# A nanobody against a DUF3194 domain-containing protein

A lone histidine sits among the strand residues of this site, with small and nonpolar residues nearby and charged side chains farther along. The target is a DUF3194 domain-containing protein from unclassified Methanomassiliicoccales, possibly one domain of it, and the binder is a nanobody. All structures and binding effects were computed with a model, not measured.

Target sequence: MTEDSKKLAGAGSTGVELHLEKARVPSEIFKEALDRFIMSWAKDLEGRGALIGHVKMIAEVDLGYYKLSVVDVGLGVEKDDGLEDGNVTKGRVRIMAAVLNLDDEEVERSLEKALEGLSRDVHFHKAGHQCAHGH

Starting nanobody: QVQLVESGGGLVQAGGSLRLSCAASGSIGSVIFAGWYRQAPGKQRELVAAITGGGRTLYADSVKGRFTISRDNAKNTVYLQMNSLKPGDTAVYYCNLFVLRGRYFEQYWGQGTQVTVSS

Predicted complex (target, then binder):
Amino acid sequence: MTEDSKKLAGAGSTGVELHLEKARVPSEIFKEALDRFIMSWAKDLEGRGALIGHVKMIAEVDLGYYKLSVVDVGLGVEKDDGLEDGNVTKGRVRIMAAVLNLDDEEVERSLEKALEGLSRDVHFHKAGHQCAHGH
Amino acid sequence: QVQLVESGGGLVQAGGSLRLSCAASGSIGSVIFAGWYRQAPGKQRELVAAITGGGRTLYADSVKGRFTISRDNAKNTVYLQMNSLKPGDTAVYYCNLFVLRGRYFEQYWGQGTQVTVSS
């Protein structure tokens, strides 16, 4: 019985910018929501067959910044926490990923699914930004 | 500006080995992943092996157990060790880097190096 070689899909990537206005979200709740989101999305990407290159979030809000990255689900989330205590009322969150073995559309679908979970925790507005490939 | 220079290709008999190198120069930003693709005449370019910034690897089924990808971060160099070569491995091999530069992902390709495996 001859086994056929499976061809690998190349790289896929996506990005979006979310906006927060007129909010009142305690900083600890905000961080917990982003923490849950990035790990949930990274796991969904792996479940679809992706090999993660980088999943990154950068929140720039009125209390400072909160940056998250995942390069390997098994290594967990790297965090750079520059938020002050208080309530987040406005700002933006940039979200992006690059992976192997999924195309752009598949990565975008994974993002759309993960954003449903995030929107239940914190209300954002999409800016419609897409991450450009280096061509 | 980023330049990728491949080396190590050539003519080899079936069963032999070659080691490909890909040296990156210039300001490359954060490397998300690096890989080797190959293209035989009349065929589409296919991913052969890739390695992420975190060191995880991915191989095409046709090369598993025979090829090994690795990186030397200090030299910004990616390697492909190719053992037990078969005539079906004959192709031009291209190095690829996928990087994050500022706010954008960018890809860079080498010029290609010919690998020819004779029966």
């Amino acid at each position: 019985m001859t086994e056929d070689s499976k061809k690998l899909a190349g790289a896929g990537s996506t990005g979006v910018e979310l906006h927060l206005e007129k909010a009142r979200v305690p900083s600890e709740i905000f961080k917990e929501a982003l923490d849950r989101f990035i790990m949930s999305w990274a796991k969904d990407l792996e479940g679809r067959g992706a090999l993660i290159g980088h999943v990154k979030m950068i929140a720039e809000v009125d209390l400072g910044y909160y940056k998250l990255s995942v390069v390997d689900v098994g290594l967990g989330v790297e965090k750079d926490d520059g938020l002050e205590d208080g309530n987040v009322t406005k700002g933006r969150v940039r979200i992006m990923a690059a992976v192997l073995n999924l195309d752009d559309e598949e990565v975008e679908r994974s993002l759309e699914k993960a954003l449903e979970g995030l929107s239940r925790d914190v209300h954002f507005h999409k800016a419609g930004h897409q991450c450009a490939h280096g061509h | 500006q980023v330049q990728l220079v491949e080396s190590g290709g050539g003519l080899v008999q079936a069963g032999g080995s070659l080691r490909l190198s890909c040296a990156a120069s210039g300001s490359i930003g954060s490397v998300i992943f690096a890989g080797w693709y190959r293209q035989a005449p009349g065929k589409q370019r296919e991913l052969v092996a890739a390695i992420t910034g975190g060191g995880r690897t991915l191989y095409a089924d046709s090369v598993k157990g025979r090829f090994t990808i690795s990186r030397d971060n200090a030299k910004n160099t990616v390697y492909l060790q190719m053992n037990s070569l078969k005539p079906g491995d004959t192709a031009v091999y291209y190095c690829n880097l996928f990087v994050l530069r500022g706010r954008y992902f960018e890809q860079y390709w080498g010029q290609g190096t010919q690998v020819t495996v004779s029966s």

Numbering is sequential along each chain, not by an antibody scheme. Every mutation was made in the binder, on the running best.

## 1. F to W at position 33

F33, in CDR1, lay against the target's A11, G53, A98, V99 and L100. When it came to tryptophan here, predicted binding stayed about where it was. W33 kept those contacts and reached target L8, while the binder's L47 and L58 lost it. The patch apparently accommodated either ring, and the mutation was not kept.

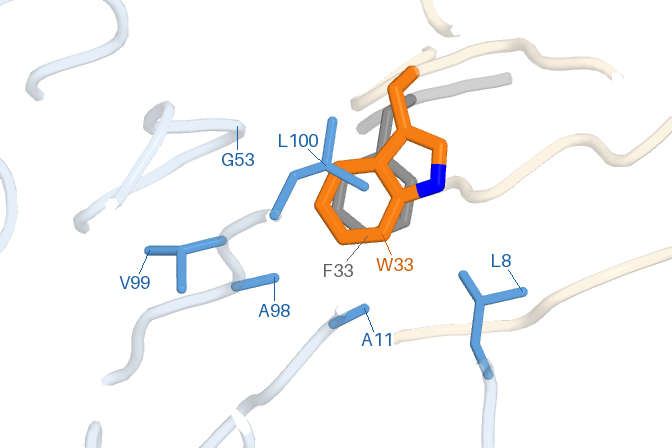
F to W at position 33, old side chain gray and new one orange, with target L8, A11, G53, A98, V99 and L100 in blue. These views use one predicted model apiece and draw its polar contacts as dashes; the text follows the consensus of the predictions, so the two can differ.

## 2. L to D at position 58

L58, in CDR2, touched target L8 and N101. Basically, aspartate left predicted binding unmoved. The pose shifted and D58 hydrogen-bonded to N101, perhaps an even trade for the lost packing. The starting design remained the running best.

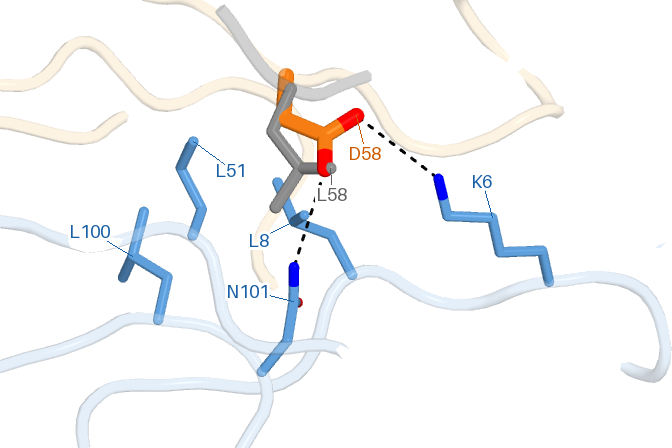
L to D at position 58, with target L8, L100 and N101.

## 3. F to W at position 33 and R to D at position 103

F33 covered the nonpolar patch, while R103, in CDR3, touched target R94 and sat near the like charges of R92 and R94. With both mutations made, predicted binding went up, and the pair became the running best.

In a shifted pose, W33 covered the same patch. D103 formed a salt bridge with target K67, made a backbone hydrogen bond to R94 and touched I58, though it lay near the acidic E60. Since tryptophan alone had been neutral, replacing repulsion with attraction at 103 was the likelier cause.

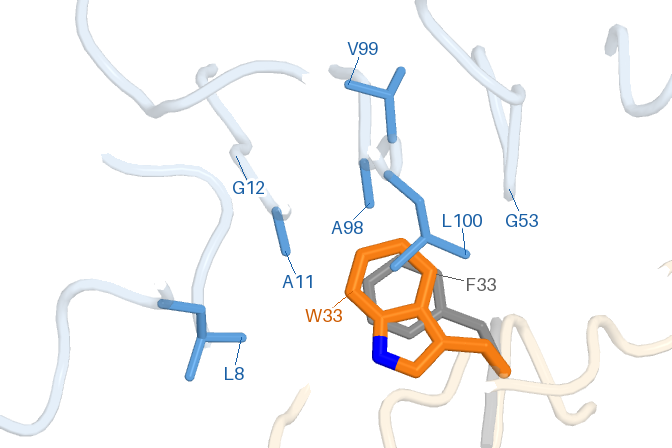
F to W at position 33, with target L8, A11, G53, A98, V99 and L100.

## 4. L to S at position 58

L58 now rested on target L100 and N101. As for serine here, predicted binding got better, and the mutation was carried forward. S58 still touched L100 and gained a hydrogen bond to N101. A small, uncharged polar group may suit this loop, where aspartate had made such a bond without benefit, albeit in an earlier design.

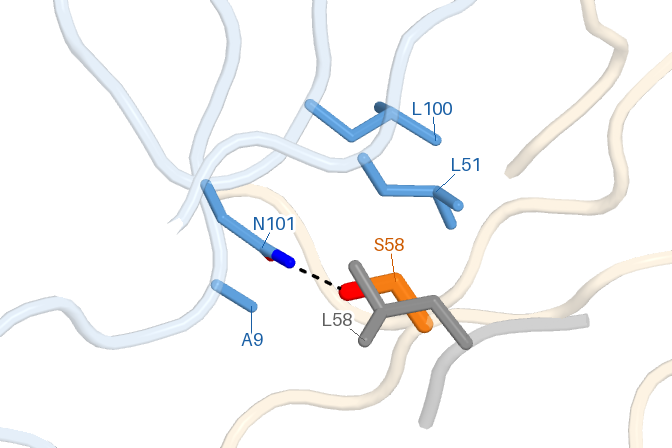
L to S at position 58, with target A9, L51, L100 and N101.

## 5. G to S at position 53

The binder's G53, in CDR2, had no steady contact with the target. Serine pushed predicted binding downward and was dropped. S53 found no partner either, the pose shifted, and binder F105 lost target K56. The loop may need glycine's backbone freedom here.

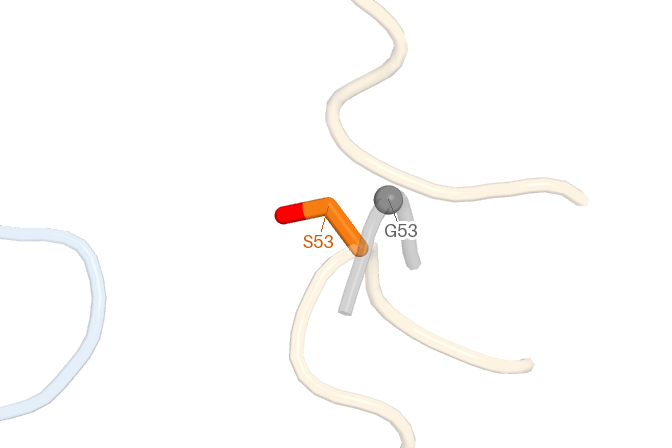
G to S at position 53, with no target residue close enough to draw.

## 6. I to V at position 32 and S to L at position 58

I32, in CDR1, lay against target G53 and H54, while S58 touched target L100 and bonded to N101. With both replaced, predicted binding stayed put, and neither mutation was kept. The pose shifted, V32 held the same contacts, and L58 retained only L100. Losing the hydrogen bond cost nothing evident in this pairing, which tempered the case for serine.

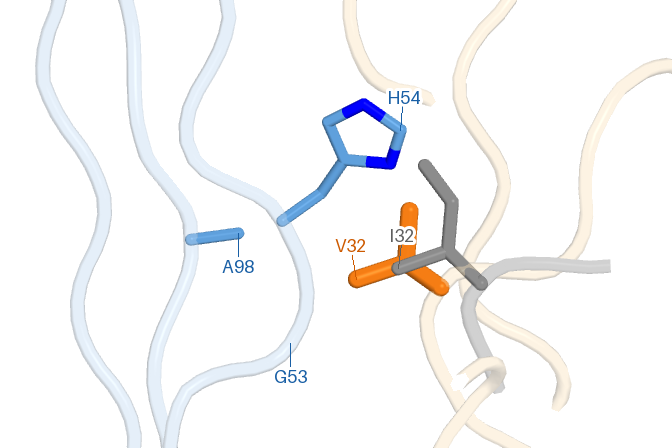
I to V at position 32, with target G53, H54 and A98.

## 7. Q to P at position 107

Q107, in CDR3, made no lasting target contact. When it came to proline, predicted binding got worse, so glutamine stayed. P107 made no contact either, but nearby D103 lost its salt bridge to target K67, Y104 lost R94, and F105 lost K56. Proline's constrained backbone may have distorted the loop.

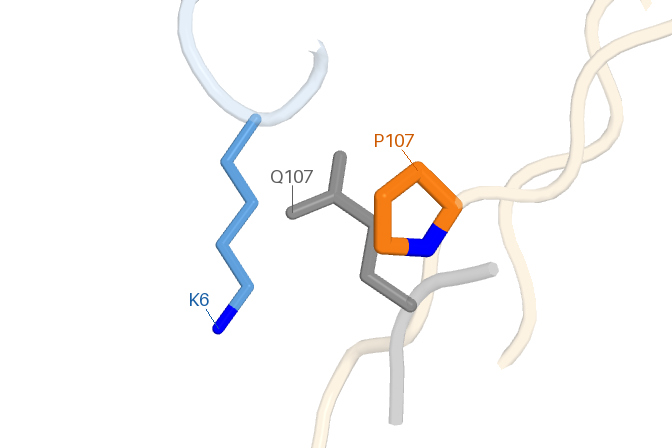
Q to P at position 107, with target K6.

## 8. R to G at position 56

R56, in CDR2, leaned on target L51 and formed a salt bridge with D72. Glycine moved predicted binding essentially nowhere and was not kept. G56 only grazed L51, and the salt bridge was gone. That charge pair apparently contributed little, as is common for those exposed to water.

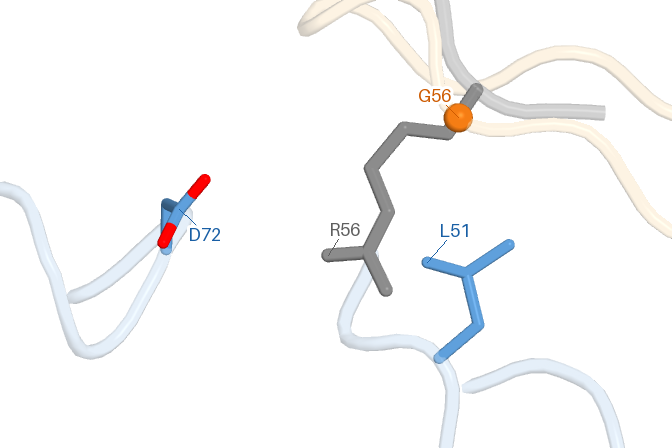
R to G at position 56, with target L51 and D72.

## 9. I to L at position 32 and W to D at position 33

I32 touched target G53 and H54, and W33 covered A11, G53, A98, V99 and L100. With both mutations made, predicted binding fell sharply, and the pair was rejected.

The pose shifted and L32 kept only H54. D33 touched G53 and hydrogen-bonded to H54 but left the rest of the patch. Exchanging a broad ring for a short charged group on a nonpolar surface was the likely cause, although neither mutation was tested alone.

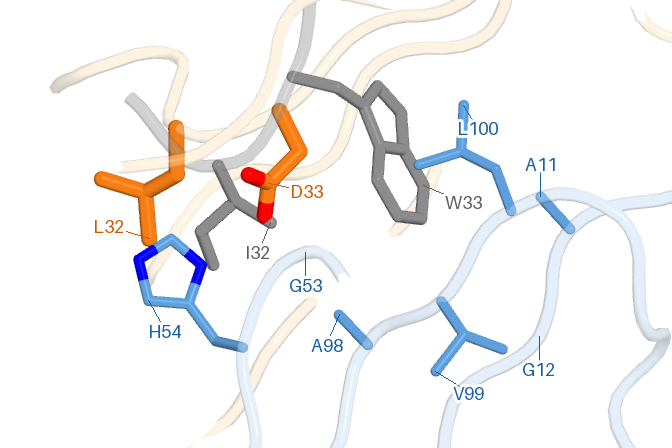
I to L at position 32 and W to D at position 33, with target A11, G53, H54, A98, V99 and L100.

## 10. G to V at position 54

G54, in CDR2, had no steady partner on the target. With valine here, predicted binding got better, giving a new running best. V54 packed against target V71, and the framework's Y37 and W109 picked up target L8. The valine probably helped by covering nonpolar surface that glycine could not reach.

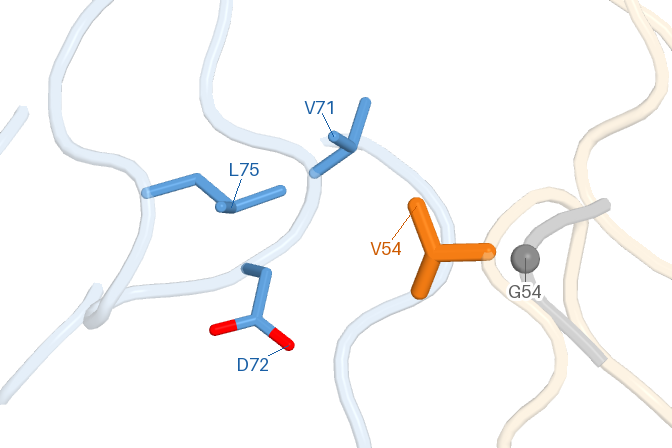
G to V at position 54, with target V71, D72 and L75.

## 11. I to V at position 32 and A to M at position 34

I32 touched target G53 and H54, whereas its CDR1 neighbor A34 had no steady contact. Basically, the pair left predicted binding level, and it was set aside. V32 kept both contacts and M34 gained none. CDR3 lost the same contacts with target K67, R94 and K56 as in trial 7, so those losses alone did not explain the drop with proline.

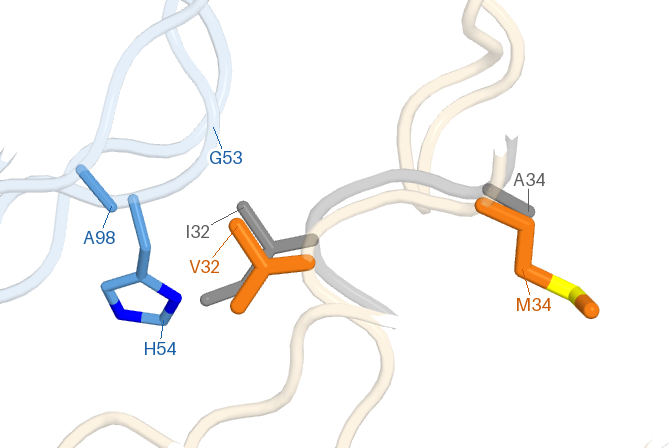
I to V at position 32 and A to M at position 34, with target G53, H54 and A98.

## 12. I to V at position 32 and R to G at position 56

I32 sat on target G53 and H54, while R56 touched L51 and paired with D72. With both side chains trimmed, predicted binding stayed put, and the running best stood. V32 preserved its contacts and G56 hardly reached L51, again suggesting that the salt bridge was dispensable.

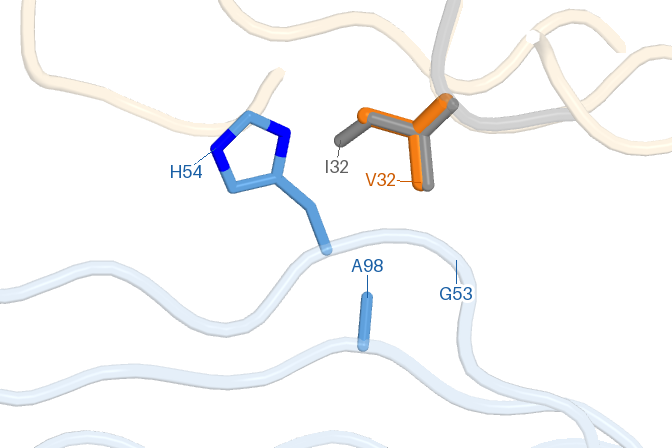
I to V at position 32, with target G53, H54 and A98.

## 13. L to H at position 100 and D to E at position 103

The binder's L100, in CDR3, only brushed target H54 and K56. D103 touched I58, formed salt bridges with K67 and R94, and made a backbone hydrogen bond to R94. For this pair, predicted binding got far worse, and both mutations were discarded.

H100 packed against H54 and K56 and hydrogen-bonded to K56. E103 kept the R94 salt bridge and stayed near E60, but lost I58, K67 and the backbone bond. The longer acid may have fitted poorly, or histidine may have displaced the loop; the trial could not separate the two.

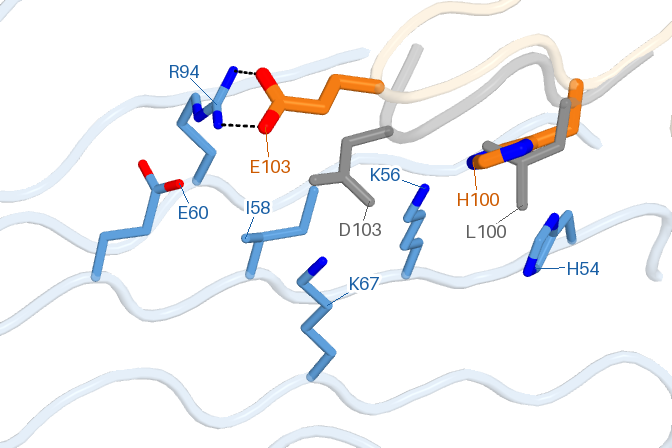
L to H at position 100 and D to E at position 103, with target H54, K56, I58, E60, K67 and R94.

## 14. V to I at position 31

V31, in CDR1, did not steadily touch the target. Isoleucine nudged predicted binding neither way and was not adopted. I31 also stayed off the target, so its extra carbon presumably had nothing to cover.

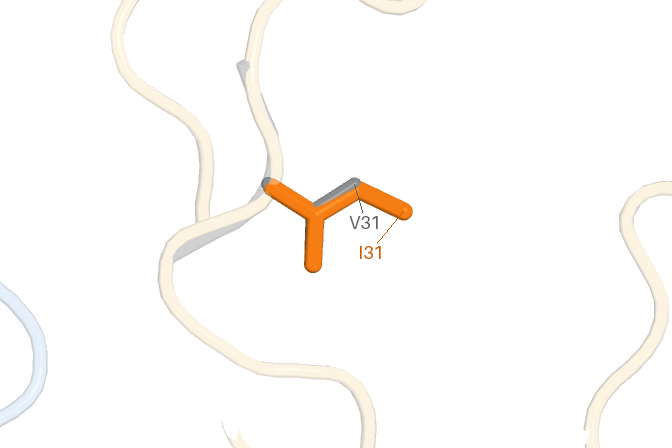
V to I at position 31, with no target residue close enough to draw.

## 15. I to V at position 32

I32 rested on target G53 and H54. With valine as the only mutation, predicted binding held steady, and isoleucine stayed. V32 touched both residues, suggesting that the shorter branched side chain was sufficient.

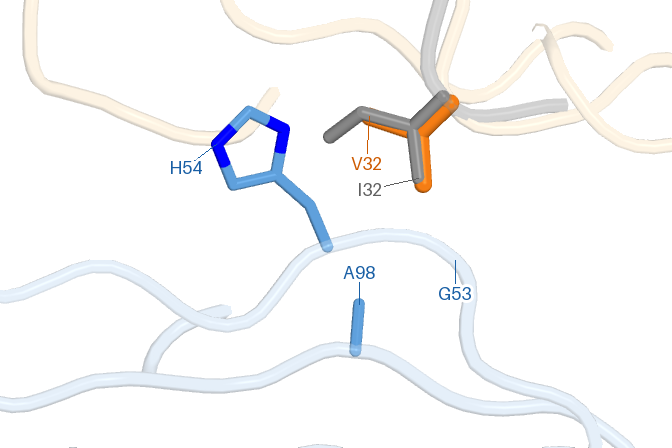
I to V at position 32, with target G53, H54 and A98.

## 16. I to N at position 32

I32 again started against target G53 and H54. When it came to asparagine, predicted binding got worse, and the mutation was dropped. N32 kept G53 but lost H54, and binder T52 lost target L51. A polar amide probably packed against the histidine ring less well than isoleucine or valine.

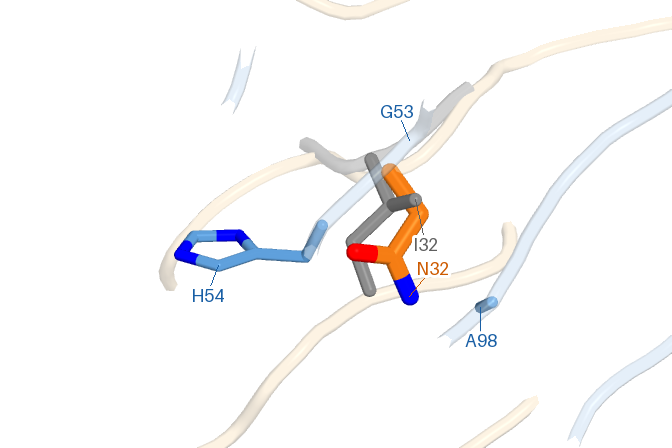
I to N at position 32, with target G53, H54 and A98.

## 17. R to G at position 56

R56 still touched target L51 and paired with D72. Glycine, now tried alone in the design carrying V54, left predicted binding about the same and was not kept. G56 made only glancing contact with L51, consistent with the earlier trials at this position.

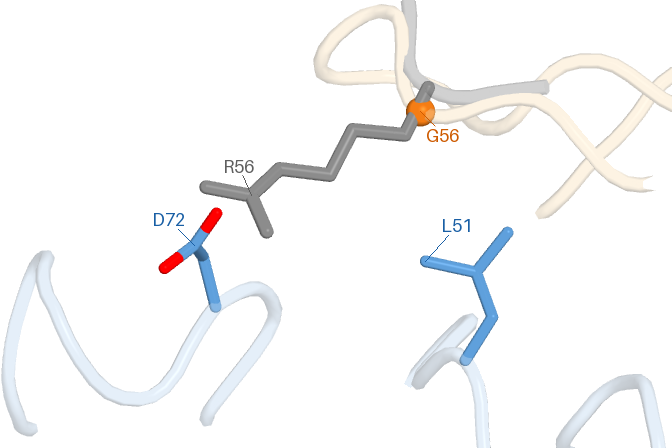
R to G at position 56, with target L51 and D72.

## The final design

The overall best came from trial 10 and carried W33, V54, S58 and D103. Its predicted binding was far better than that of the starting design, and its interface was modelled with confidence.

Final nanobody: QVQLVESGGGLVQAGGSLRLSCAASGSIGSVIWAGWYRQAPGKQRELVAAITGVGRTSYADSVKGRFTISRDNAKNTVYLQMNSLKPGDTAVYYCNLFVLRGDYFEQYWGQGTQVTVSS

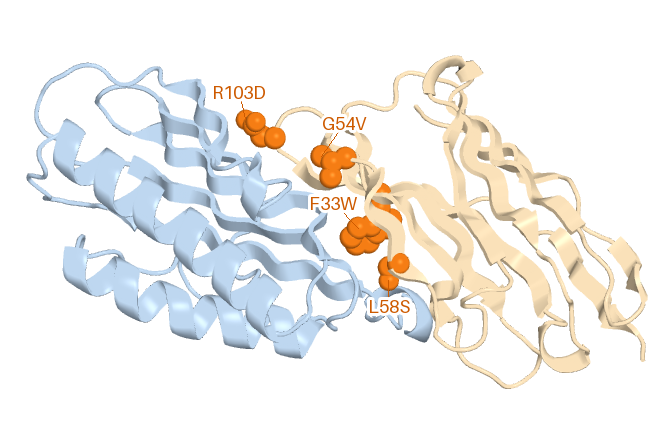
The whole final complex, target pale blue and binder pale orange, with side chains that differ from the start as orange spheres.

## What this target wants

The predictions favored nonpolar cover for the target's strands. That meant an aromatic ring, F or W, at binder position 33 over A11, A98, V99 and L100, and I or V at 32 against G53 and H54. Binder F98 and F105 also packed on this surface, but were never varied.

Around that core, the predictions favored aspartate at 103 facing target K67 and R94, valine at 54 against V71 and, less firmly, serine at 58 bonding to N101. The binder's R56 and its salt bridge to D72 appeared optional.

They disfavored asparagine at 32, serine at 53 and proline at 107, the latter two without touching the target. Arginine at 103, beside the target's own arginines, also seemed best avoided. The largest predicted losses came from L32 with D33 and from H100 with E103, even though each pair added a hydrogen bond.